Student: The target is a Tat pathway signal sequence domain protein from Fulvimarina: MPIPTRMRFAAALTMFASLVLSGPSAAQDRNDEPAPRAGGPAFSIELNRAVPTDDGCRLGFVTTNKLGSDLSKAAFEIVLFNPEGLIERLLVLDFGVMAEGRTKVREFNLSGSSCETIDRVLVNDVSACEGEGVTNEVCASALTASSRGDISLGL

The starting nanobody, numbered sequentially along its chain, is: QVQLVESGGGLVQAGGSLRLACIASGRTSSILAMAWFRQAPGKEREFVAAIAWKSDLTYYGESVKGRFTISRDNAKNTVYLQMNRLKPEDTAVYFCAANTGDSVILDIPSDYNFWGQGTQVTVSS

How does it sit?

Tutor: Its CDR3 runs along a target strand, with binder D102, V104 and L106 making backbone hydrogen bonds to target D94, V92 and L90. CDR2 lies around target E77 and A128. These structures, like every verdict on whether binding rises, falls or holds, are computed rather than measured. Each round mutates the best design so far, the parent.

Student: Binder S103 grazes target V92, L93, F108 and N109. Would S103A be predicted to help or hurt?

Tutor: Help, so it enters the parent. Alanine keeps those light contacts except N109. Shedding a hydroxyl probably suits the hydrophobic surroundings.

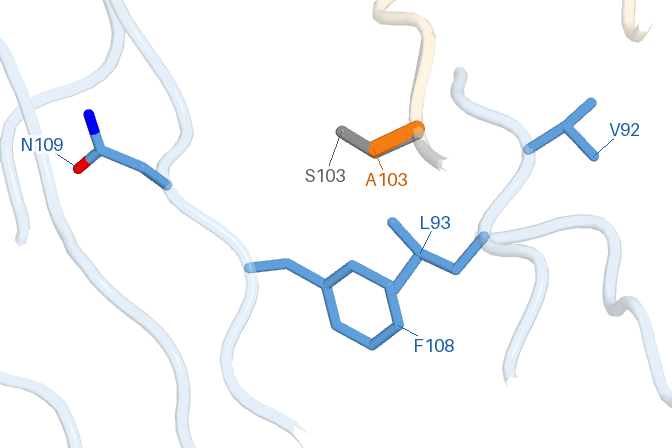
S103A near target V92, L93, F108 and N109, with the old side chain gray, the new orange and the target's residues blue. These views use one predicted model apiece and draw its polar contacts as dashes; the description keeps to bonds found in a majority of the models.

Student: Binder L32 rests on target V92, D56 skims target E77, and A103 sits as described. After L32P+D56E+A103G, does the modelled binder attach better?

Tutor: No, far less well, and no reliable pose emerges. Proline and glycine may disturb the loops, but the mutations cannot be judged separately here.

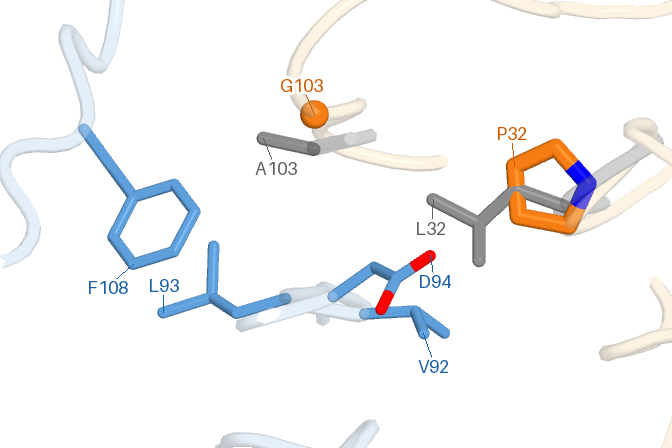
L32P and A103G, overlaid on the parent's pose, near target V92, L93, D94 and F108.

Student: L32M+S55Y+Y59V changes the leucine on target V92, a serine bonding to target E77 and touching S127, and a tyrosine on target L90. Is it expected to enhance or reduce affinity?

Tutor: Expected to reduce it greatly. The binder's placement becomes uncertain. Crowding at 55 or lost cover at 59 could contribute.

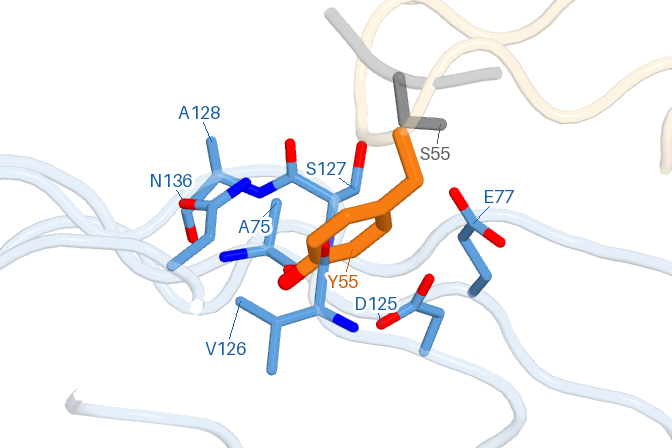
S55Y, overlaid on the parent's pose, near target E77, S127 and A128.

Student: Binder I105 lies against target R89, L91 and L110. Does I105M improve predicted recognition?

Tutor: No, it worsens sharply. Methionine keeps those partners and reaches target S111 and S113, while binder K54 nears the like-charged target K73. Extra reach may not replace isoleucine's branched, strand-favoring shape.

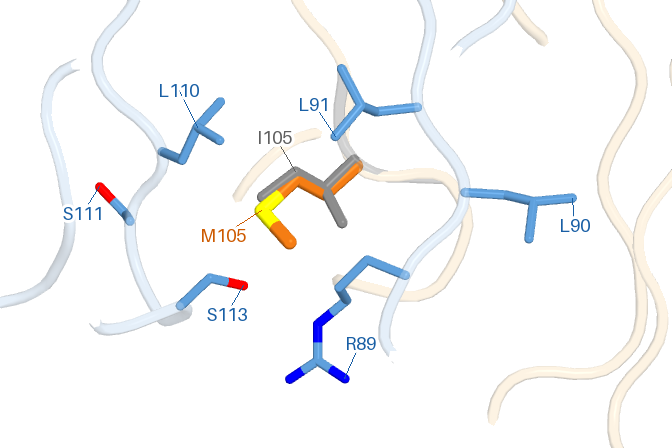
I105M beside target R89, L91, L110, S111 and S113.

Student: Binder L57 leans on target E77. Would L57M help or hurt in the model?

Tutor: Help, and it is carried forward. Methionine still leans on E77, so the contacts leave the gain unexplained.

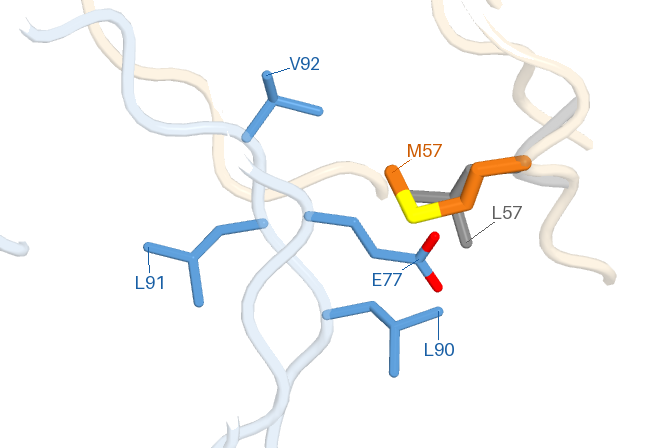
L57M beside target E77 and L90.

Student: Besides its backbone bond, binder D102 forms a salt bridge with target R106 and contacts target F108. Is attachment predicted to be better after D102Q?

Tutor: No, it is weaker. The backbone bond survives, but both other contacts go, and binder S55 slips off target S127. Any of these losses might matter.

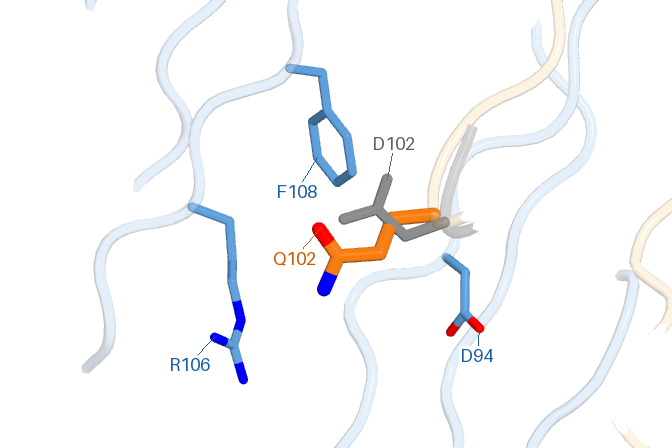
D102Q beside target D94, R106 and F108.

Student: Binder A103 only brushes target V92, L93 and F108. Is A103R expected to enhance or reduce affinity?

Tutor: Expected to do neither, so alanine stays. Arginine lies along target L93, F108 and L110 and bonds to the backbone of N109. Confining such a flexible chain may cancel those gains.

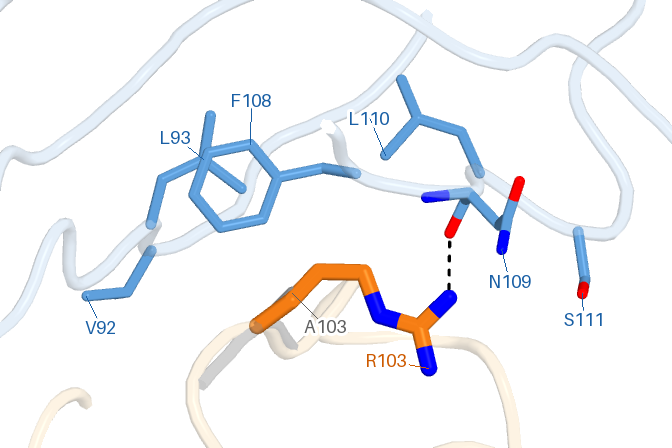
A103R beside target L93, F108, N109 and L110.

Student: L32Y+A103S+L106P alters the leucine on target V92 and D94, that same alanine, and the leucine paired with target L90. Does computed recognition improve?

Tutor: No, it worsens greatly, with no dependable pose. Proline lacks the amide hydrogen used in strand pairing, making it a suspect, though not an isolated one.

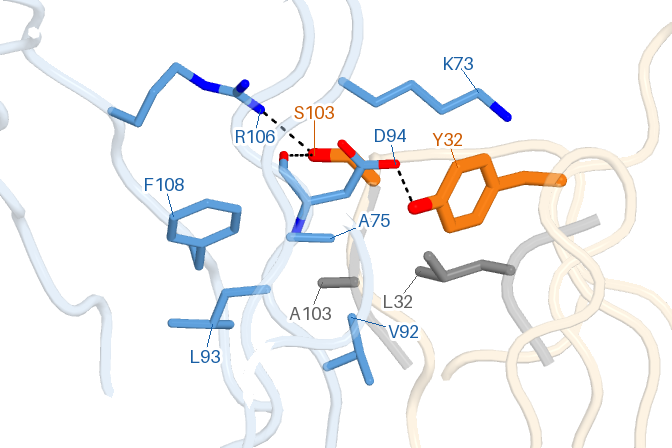
A103S and L32Y near target V92, L93, D94 and F108.

Student: Would A103G alone, removing the methyl beside target V92, L93 and F108, be predicted to help or hurt?

Tutor: Hurt. Those faint contacts persist, but binder K54, S55 and I105 lose their packing on target A128, S127 and L91, respectively. Glycine probably loosens the loop.

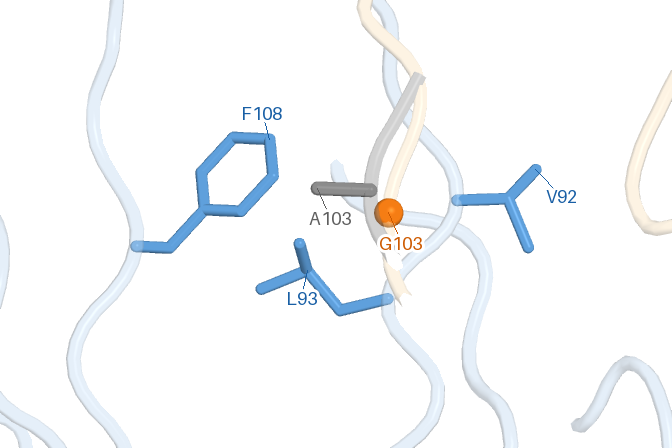
A103G beside target V92, L93 and F108.

Student: Binder D107 makes a salt bridge with target R89. After D107Y, does the modelled binder attach better?

Tutor: No, much less well. The pose shifts, and tyrosine merely skims target E88 and L90. Binder I105 leaves target L91 and binder I108 leaves R89, suggesting the charge pair anchors this end of CDR3.

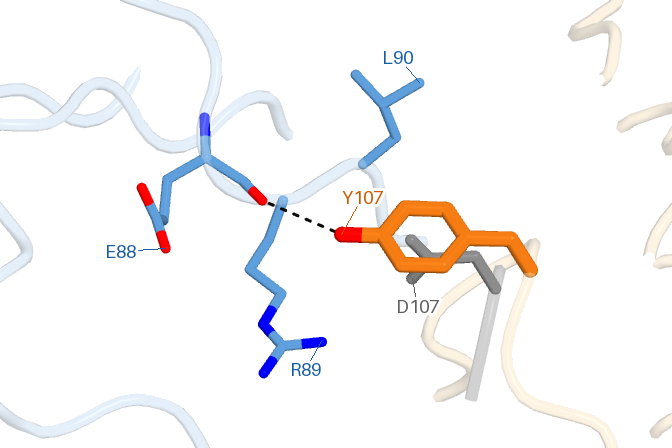
D107Y beside target E88, R89 and L90.

Student: Binder K54 touches target A128 and pairs with target E130. Is K54R expected to enhance or reduce affinity?

Tutor: Expected to do neither, and lysine stays. Arginine keeps both contacts and adds target K73, where repulsion may offset the extra packing.

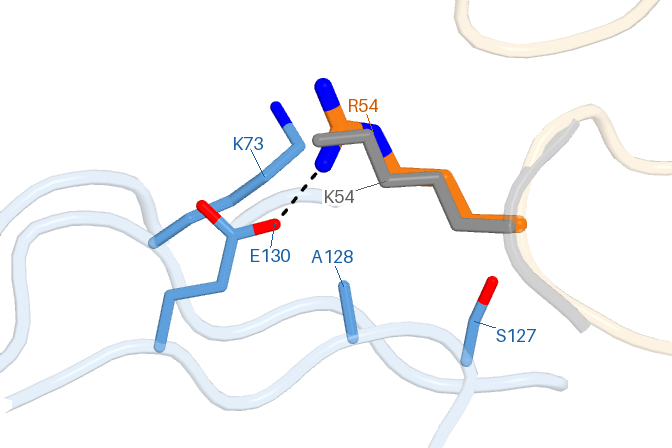
K54R beside target K73, A128 and E130.

Student: V104W+L106A+D107Q replaces the residues holding target V92, L90 and R89. Does predicted recognition improve?

Tutor: No, it deteriorates badly, and no trustworthy pose is found. Added bulk, a shortened hydrophobic side chain and a lost charge could each unsettle the pairing.

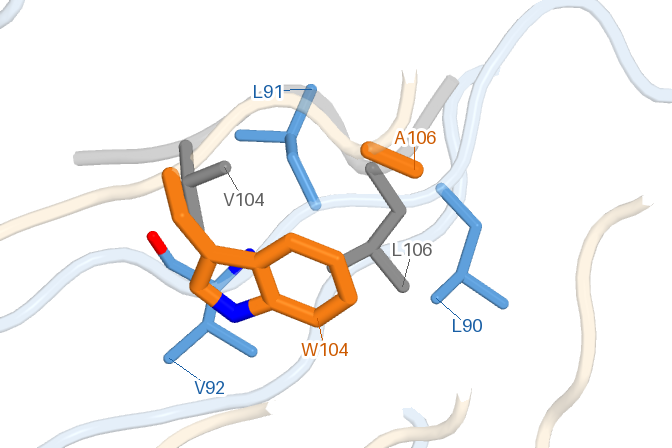
V104W and L106A near target L90, L91 and V92.

Student: Binder S55 touches target S127, I105 meets target R89, L91 and L110, and L106 covers target L90. Would S55R+I105Y+L106F help or hurt in the model?

Tutor: Hurt, severely, leaving the pose unresolved. All three side chains grow, so crowding is plausible.

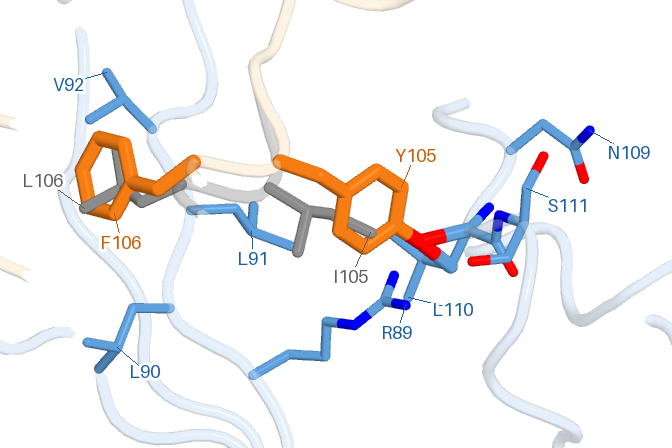
I105Y and L106F near target R89, L90, L91 and L110.

Student: Binder K54 meets target A128 and E130, M57 meets target E77, and I108 meets target R89. Is attachment predicted to be better after K54S+M57F+I108L?

Tutor: Yes, far better, and this becomes the parent. Serine keeps A128 without the salt bridge, and leucine only grazes target R89 and S111. Phenylalanine spreads across target E77, V79, L90 and N124. Filling that partly hydrophobic patch may help, as may removing positive charge near target K73, but the credit belongs to the set.

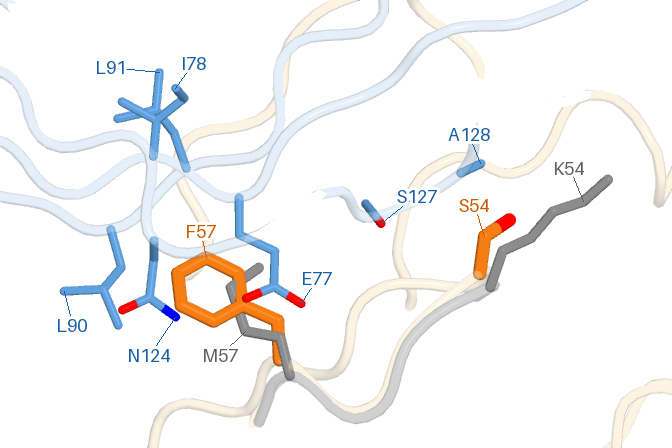
M57F and K54S near target E77, L90, N124 and A128.

Student: Binder V104 meets target V92 through both backbone and side chain. Is V104Y expected to enhance or reduce affinity?

Tutor: Expected to reduce it drastically, with no credible pose. Tyrosine is probably too bulky where the strands meet.

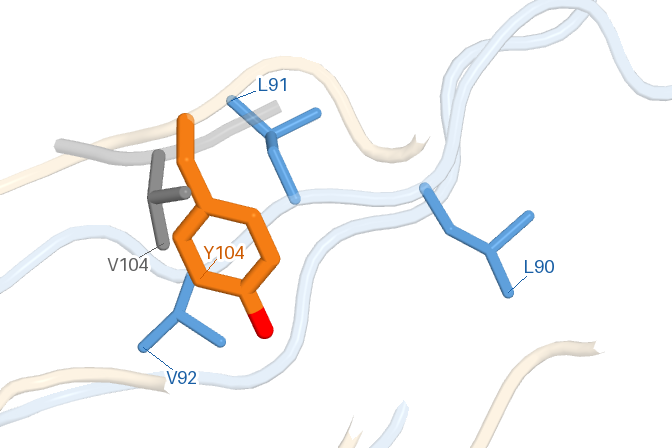
V104Y, overlaid on the parent's pose, near target L90, L91 and V92.

Student: Binder D102 still contacts target D94, R106 and F108. Does D102R improve computed recognition?

Tutor: No, it is essentially unaffected, so aspartate stays. Arginine keeps the backbone bond and F108 contact while facing R106 with a like charge. The salt bridge therefore looks dispensable, and the F108 contact, which glutamine lost, may matter more.

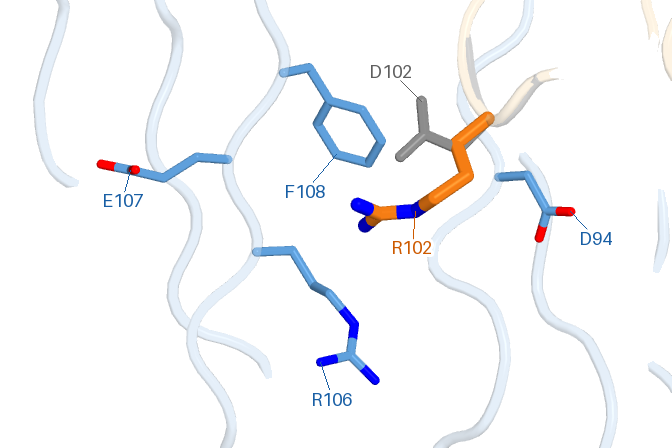
D102R beside target D94, R106 and F108.

Student: Binder F57 covers target E77, V79, L90 and N124, T58 brushes target L90, and I105 rests on target R89 and L91. Would F57K+T58R+I105V be predicted to help or hurt?

Tutor: Hurt, greatly. Lysine forms salt bridges with target E77 and D125 but abandons V79, L90 and N124. Arginine finds no steady partner, and valine loses L91. Binder S55 trades its hydrogen bonds for a backbone bond to target S127, and binder Y59 bonds to E77. The new polar contacts apparently cannot repay the lost packing, though no single mutation can be blamed.

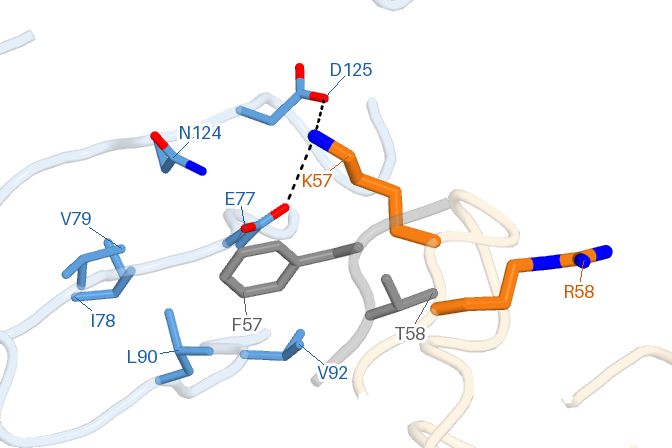
F57K and T58R near target E77, V79, L90 and D125.

Student: Which design comes out best overall?

Tutor: The one carrying K54S+L57F+S103A+I108L, with a confident modelled interface and far better predicted binding than the start: QVQLVESGGGLVQAGGSLRLACIASGRTSSILAMAWFRQAPGKEREFVAAIAWSSDFTYYGESVKGRFTISRDNAKNTVYLQMNRLKPEDTAVYFCAANTGDAVILDLPSDYNFWGQGTQVTVSS

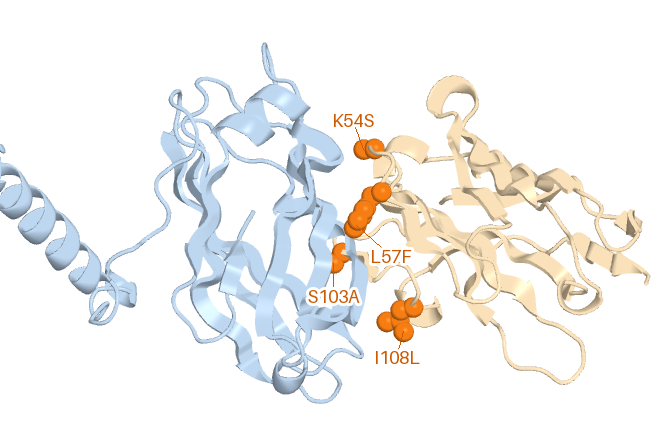
The whole final complex, with the target pale blue, the binder pale orange and side chains that differ from the start as orange spheres.

Student: So what does this target want from a binder?

Tutor: The predictions favor a CDR3 whose backbone pairs with target D94, V92 and L90 through binder positions 102, 104 and 106. They favor compact valine at 104, isoleucine at 105 and an acid at 107 facing target R89. Leucine at 106 covers target L90, but is only ever changed in combination. Alanine suffices at 103, and 102 accepts either charge, perhaps provided it touches target F108.

In CDR2, they favor phenylalanine at 57 over target V79 and L90, in company with serine at 54 and CDR3's leucine at 108. The best design also keeps S55 bonded to target E77 and S127, Y59 on target L90, and CDR1's L32 on target V92.

Avoid glycine or serine at 103, glutamine at 102, methionine at 105 and tyrosine at 104 or 107, and be wary of proline in the paired strand or of trading hydrophobic packing for extra salt bridges.